# Substitutions in a minibinder against ribosomal protein L7AE

A phenylalanine stands out among the many charged and polar side chains at the site considered here on L7AE, a protein of the large ribosomal subunit from Eubacteriales. The binder is a helical minibinder of 73 residues. All structures are predicted, and each effect described reflects a model's assessment of the interface rather than a measurement.

Target sequence: MSGSVFHLLGLSQRAGKTVSGDFAVRENIIKGKVKLLIIAADTSERIKQEYIRIGQSKKVTTKIAFTKHELGSALGKSPRAAVAIMDPNFARGIESLLEGGEA

Starting binder sequence: MKTKEEEFEEILKELAKLSKKYPKELEKFWKELGFDKKKAIDTLNYLLNLADDKDDDKAIKIFRKAIRILYEQ

Helix 3 of the binder runs past target G21, D22, S44, K68 and the loop containing S78, P79 and R80. Helix 4 faces the phenylalanine, F23, along with target D22, R46 and E50. Each variant is built on and compared with the template, meaning the best design so far. Substitutions always refer to the binder.

## 1. Y71L

Y71, in helix 4 of the binder, rests against target F23 and A24. With leucine in its place, the variant ranks far worse, and the model cannot place the binder reliably. Leucine is hydrophobic but shorter and branched, so it may be a poor replacement for a flat ring beside F23.

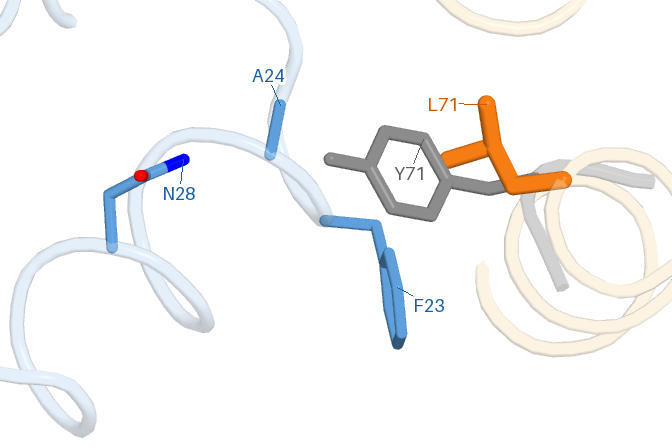
Y71L near target F23, A24 and N28, with the old side chain in gray, the new one in orange and target residues in blue. Only one of the repeated predictions is pictured each time, with dashes for its possible hydrogen bonds; the description keeps to bonds found in a majority of the models.

## 2. R64N

Binder R64, also in helix 4, lies against target D22 and forms salt bridges with D22 and E50, although the like charge of target R26 is close by. Asparagine here is predicted to be strongly deleterious. No dependable pose emerges, but a short, neutral amide presumably cannot span the acidic residues as arginine does.

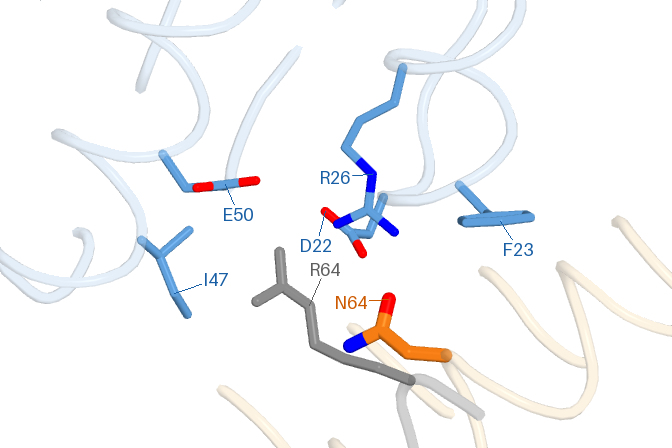
R64N with target D22, F23, R26, I47 and E50.

## 3. R64M + E72K

This variant replaces the same bridging arginine with methionine and reverses the charge of binder E72, which touches target F23. The pair is computed to be unfavorable and leaves the binding geometry uncertain. Loss of the salt bridges is a plausible cause, though the effects of the two substitutions cannot be separated.

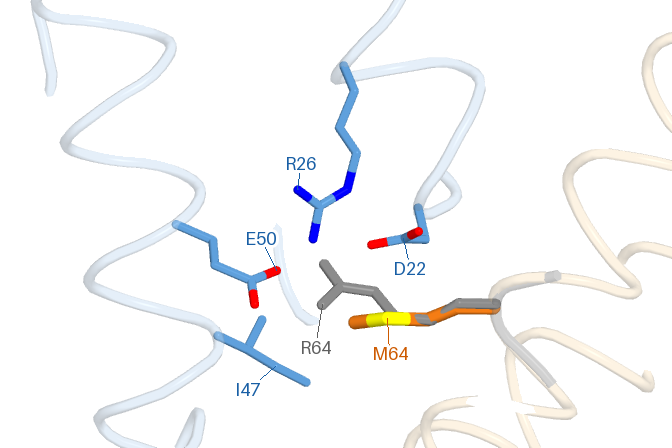
R64M with target D22, R26, I47 and E50.

## 4. D42G

In helix 3, binder D42 forms a salt bridge with target R80. The glycine variant ranks worse and has no well-defined position on the target. Glycine removes the carboxylate and tends to loosen helices, and either could contribute.

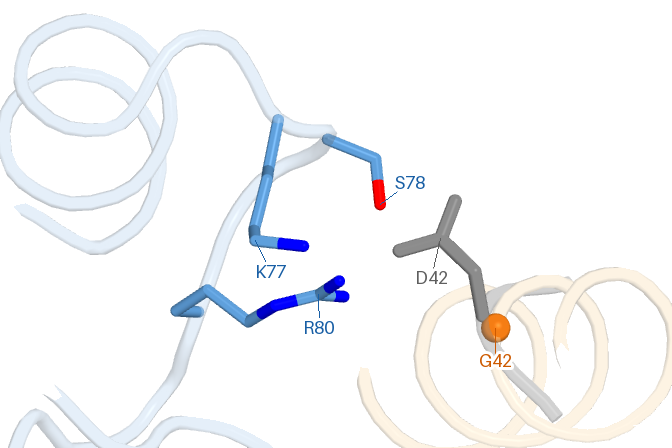
D42G beside target K77, S78 and R80.

## 5. Y46H

Binder Y46 lies against S78 and P79 of the target loop. Exchanging it for histidine is predicted to be neutral, and the template is unchanged. The smaller ring only grazes S78, which suggests that the fuller packing of tyrosine adds little in this background.

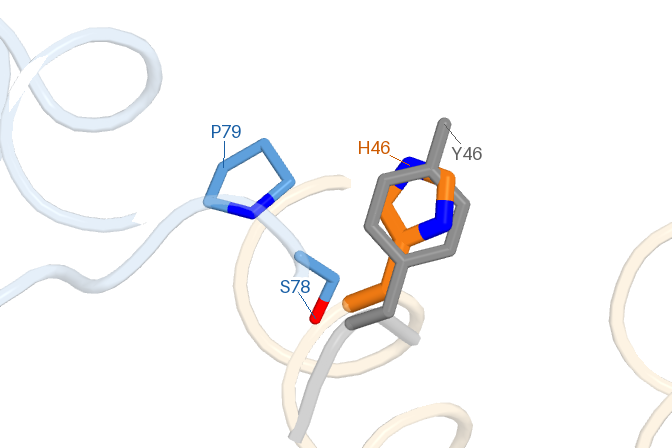
Y46H beside target S78 and P79.

## 6. R64H

Histidine now replaces the arginine that pairs with target D22 and E50. The variant ranks far worse, with no trustworthy model of its contacts. Histidine is short and mostly uncharged at neutral pH, so this result, like those with asparagine and methionine, is consistent with a need for both reach and positive charge.

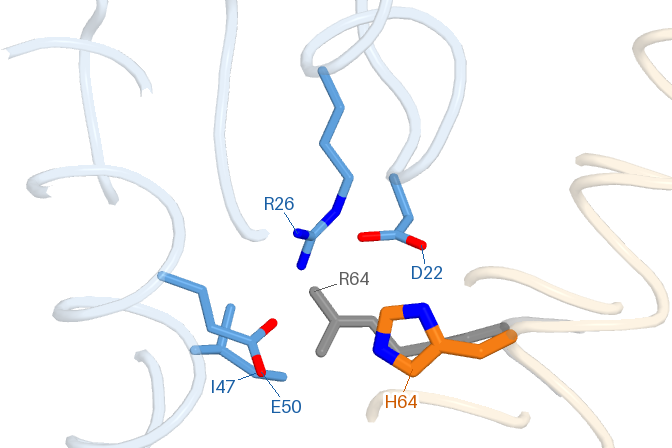
R64H with target D22, R26, I47 and E50.

## 7. D52P + D55A

Binder D52 hydrogen bonds to the side chain and backbone of target S44 and packs against S44 and I47, while D55, in the following binder loop, pairs with target R46. Substituting proline and alanine, respectively, is computed to be highly unfavorable. The new contacts cannot be assigned. Both carboxylates are gone and proline may distort helix 3, but the share of each substitution is unknown.

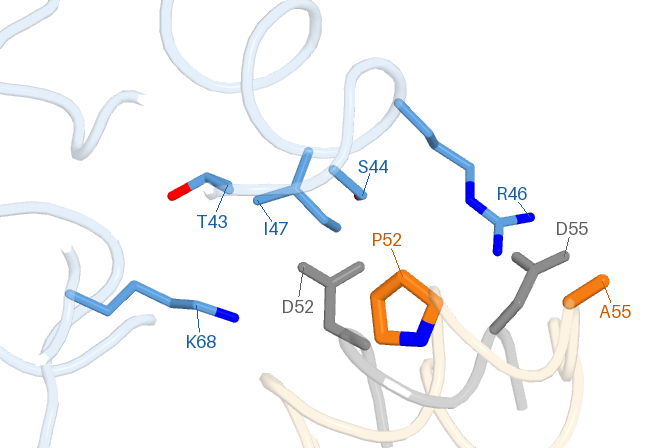
D52P + D55A with target T43, S44, R46, I47 and K68.

## 8. N49K

Binder N49 touches target K68 and hydrogen bonds to the backbone of target P79. Lysine at this position is predicted to be strongly deleterious. The model does not settle on a pose, but repulsion is a reasonable inference, since the added positive charge would sit near K68.

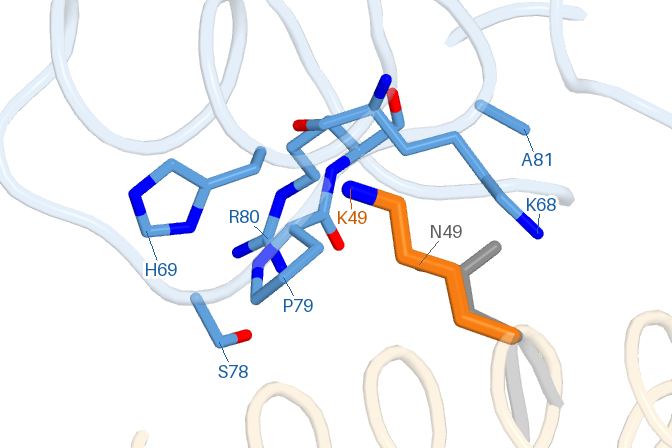
N49K, laid onto the earlier design's pose, with target K68, H69, S78, P79, R80 and A81.

## 9. D52T

Threonine replaces the aspartate that hydrogen bonds to target S44, with binder D55 left intact. This variant ranks worse. T52 still packs against target I47 but loses the bonds to S44, suggesting that nonpolar contact does not make up for them.

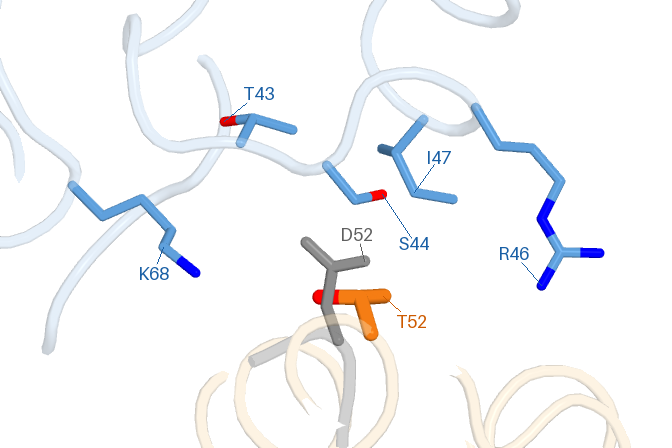
D52T with target T43, S44, R46, I47 and K68.

## 10. Y71N

The tyrosine lying against target F23 and A24 becomes asparagine. The substitution is computed to be unfavorable, and the placement of the binder becomes uncertain. Since both a polar and an aliphatic replacement fall short, the size or shape of the aromatic ring probably matters more than hydrophobicity alone.

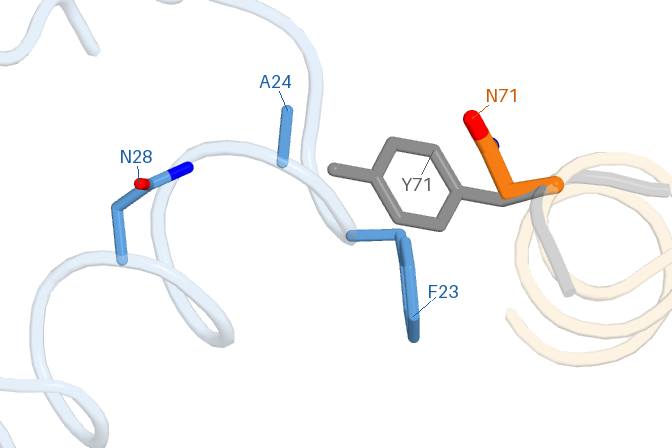
Y71N near target F23, A24 and N28.

## 11. D53H + I60M

Histidine replaces binder D53, which has a salt bridge to target K68, and methionine replaces binder I60, which only brushes target R46. Together they are predicted to be deleterious. No reliable complex is available to interpret. Removing an acid beside K68 could explain the result, although I60M may also contribute.

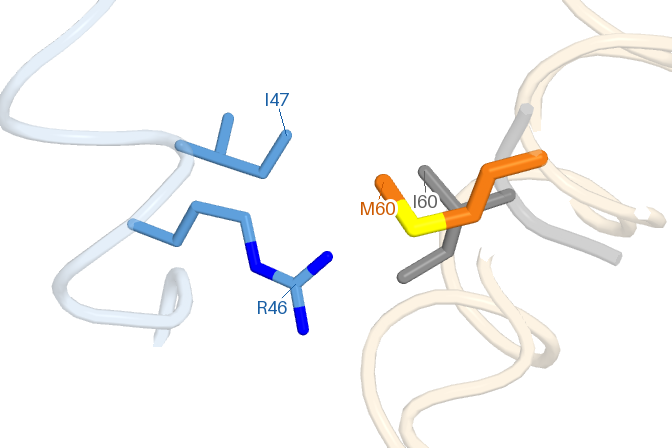
I60M near target R46 and I47.

## 12. N45E

Binder N45 sits against target G21 and hydrogen bonds to the backbone of target D22. With glutamate here, the variant ranks better and becomes the template.

E45 keeps those interactions and also packs against target R80. Nearby, binder D42 gains packing against target S78 and a hydrogen bond to its backbone. The longer side chain may help seat helix 3 along the loop. Its negative charge should also suit the surroundings of R80, although no salt bridge between them is modelled.

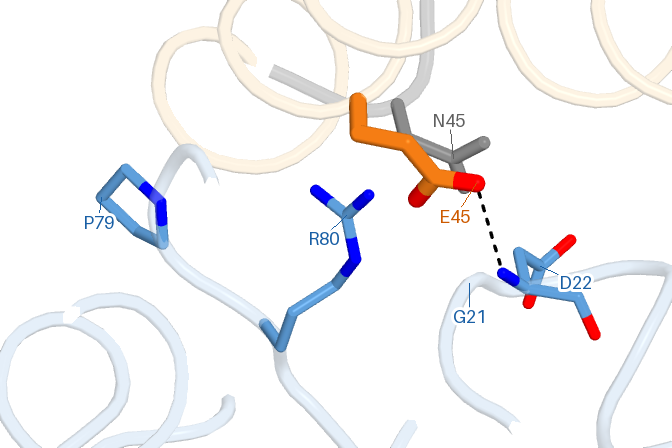
N45E with target G21, D22, P79 and R80.

## 13. N49E

On the template carrying N45E, glutamate replaces the asparagine that contacts target K68 and the P79 backbone. The substitution is computed to be favorable and is carried forward.

E49 forms a salt bridge with K68 and packs against both K68 and target A81. The hydrogen bond to P79 disappears, as does the packing of binder D52 against target I47. Given the result with lysine in variant 8, charge complementarity with K68 is the likely explanation, and it appears to outweigh these losses.

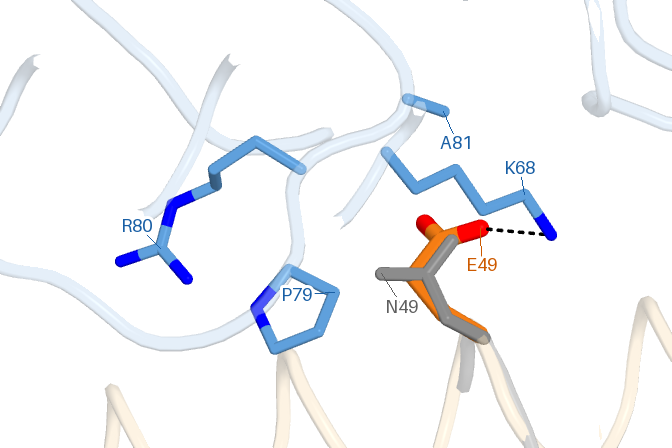
N49E with target K68, P79, R80 and A81.

## 14. W30R + Y46H

Binder W30, in helix 2, has no persistent contact with the target, whereas Y46 rests on target S78 and P79. Changing them to arginine and histidine is predicted to be beneficial, and both substitutions join the template.

R30 likewise makes no lasting target contact, H46 packs against S78 and P79, and binder E72 no longer rests on target F23. These contacts do not explain the gain. Y46H alone is neutral in variant 5, but that background lacks E45 and E49, so the benefit could come from R30, from histidine in its new surroundings, or from both.

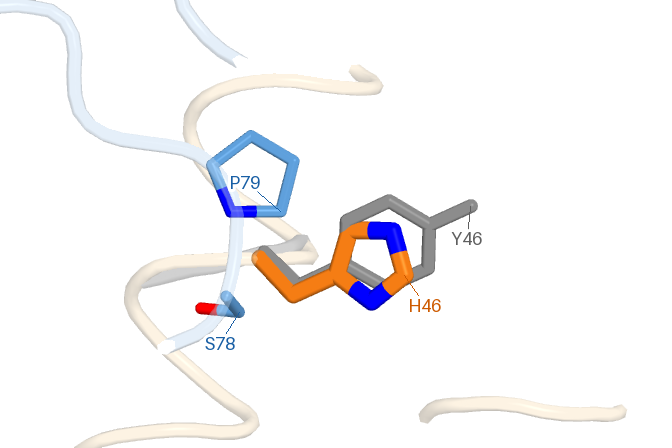
Y46H with target S78 and P79.

## 15. D52S

In the current template, binder D52 has a salt bridge to target K68 as well as its hydrogen bonds to target S44. Serine in its place ranks worse. S52 makes only glancing contact with K68 and no longer engages S44, so a small hydroxyl seems to lack the reach and charge needed to link them.

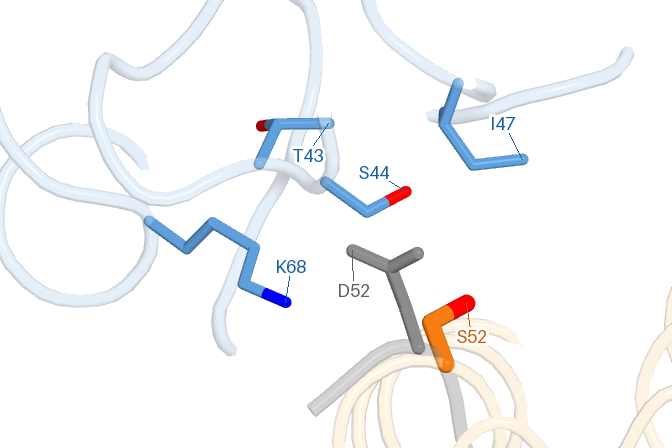
D52S with target T43, S44, I47 and K68.

## 16. E49W

Binder E49 now packs against target K68, P79 and A81 and pairs with the charge of K68. Introducing tryptophan is computed to be unfavorable.

W49 contacts target I47, K68 and A81, while binder Y71 and E72 regain packing against target A24 and F23, respectively. However, K68 loses its salt bridges to both position 49 and binder D52. The added packing apparently does not compensate for the lost charge pairing.

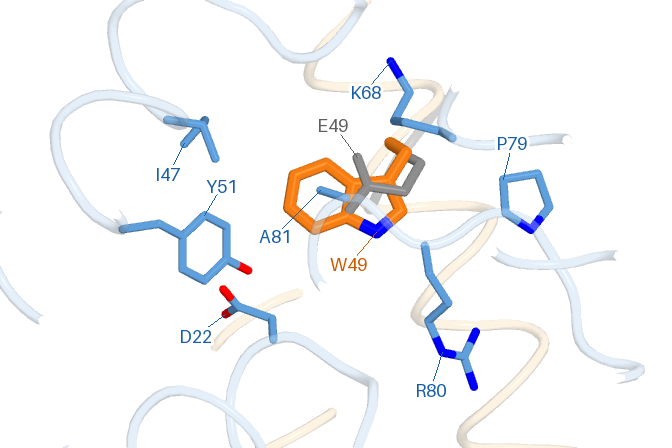
E49W with target D22, I47, Y51, K68, P79, R80 and A81.

## 17. D42G

Glycine is tried again at binder position 42, where aspartate now packs against target S78 and hydrogen bonds to its side chain and backbone, in addition to pairing with target R80. The change is predicted to be deleterious. G42 retains only a marginal contact with S78, and binder H46 loses its packing against target P79. Together with variant 4, this suggests that D42 helps hold helix 3 against the loop, though the flexibility of glycine may also play a part.

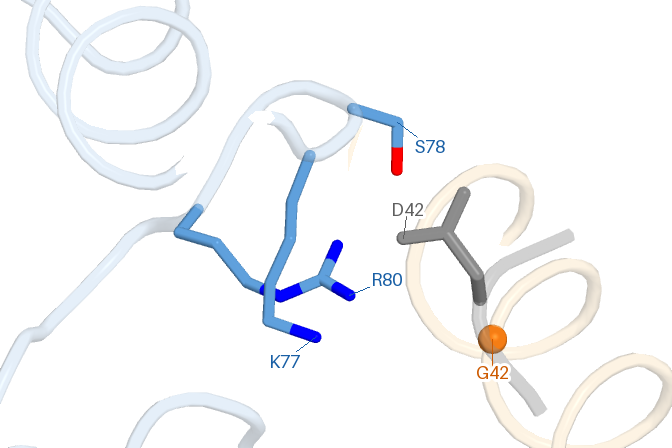
D42G with target K77, S78 and R80.

## 18. R68L

Binder R68 lies against target F23. The leucine variant ranks worse. L68 still touches F23, while binder D42 loses its packing against target S78, so the local contacts offer no clear explanation. The long chain and flat, charged tip of arginine may suit the aromatic ring better.

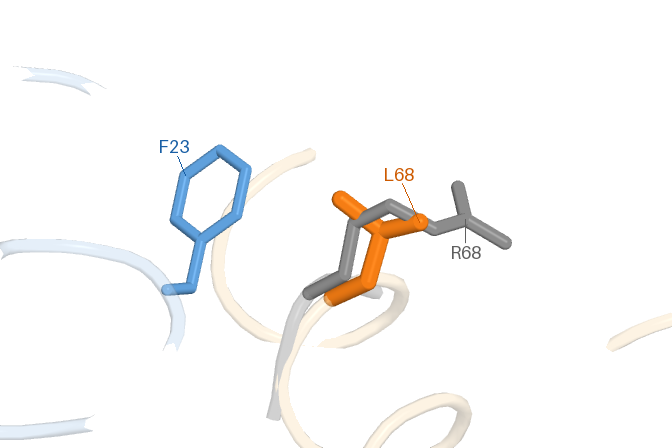
R68L beside target F23.

## 19. D52F

Phenylalanine replaces the binder aspartate that links target S44 and K68. This substitution is computed to be highly unfavorable.

F52 packs against target I47 and gives up the polar interactions. Elsewhere, binder E49 gains contact with target R80 and a hydrogen bond to the backbone of target A81, and binder D55 pairs again with target R46. As with threonine, touching I47 seems a poor exchange for the bonds of the carboxylate, and the bulk of the ring may add to the cost.

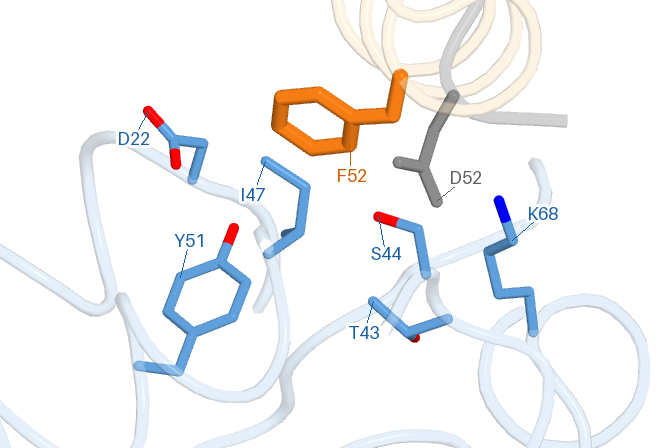
D52F with target D22, T43, S44, I47, Y51 and K68.

## The resulting design and what the target favors

The best design is variant 14, which carries W30R + N45E + Y46H + N49E. It ranks far better than the starting binder, and its interface is predicted with confidence.

Final binder sequence: MKTKEEEFEEILKELAKLSKKYPKELEKFRKELGFDKKKAIDTLEHLLELADDKDDDKAIKIFRKAIRILYEQ

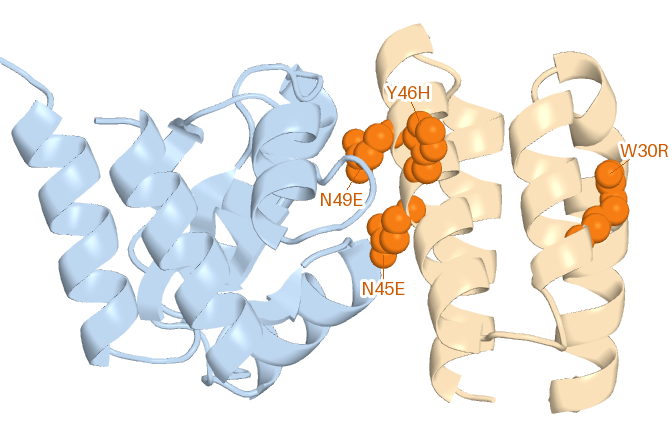
The whole final complex, with the target in pale blue, the binder in pale orange and the side chains that differ from the start as orange spheres.

The predictions favor an acidic face on binder helix 3. Aspartate at position 42 engages target S78 and R80, and glutamate at 45 reaches target G21, R80 and the D22 backbone. Binder E49, D52 and D53 all pair with target K68, with D52 also hydrogen bonding to target S44. Aspartate is preferred to every alternative tried at 52, whereas the evidence for D53 comes only from a double substitution. Position 46 accepts tyrosine or histidine against the target loop, and the benefit of W30R + Y46H can be assigned only to the pair.

On helix 4, the predictions favor arginine at 64 to bridge target D22 and E50, with arginine at 68 and tyrosine at 71 against target F23. Binder L48 on target D22 and binder D57 paired with target R46 complete the modelled interface, but neither is tested by substitution.

The changes to avoid, by the same predictions, are a positive charge at 49, glycine at 42, shorter or uncharged side chains at 64, leucine at 68 and loss of the ring at 71. Near target K68 and S44, carboxylates that form salt bridges and hydrogen bonds are expected to serve a binder better than large hydrophobic side chains.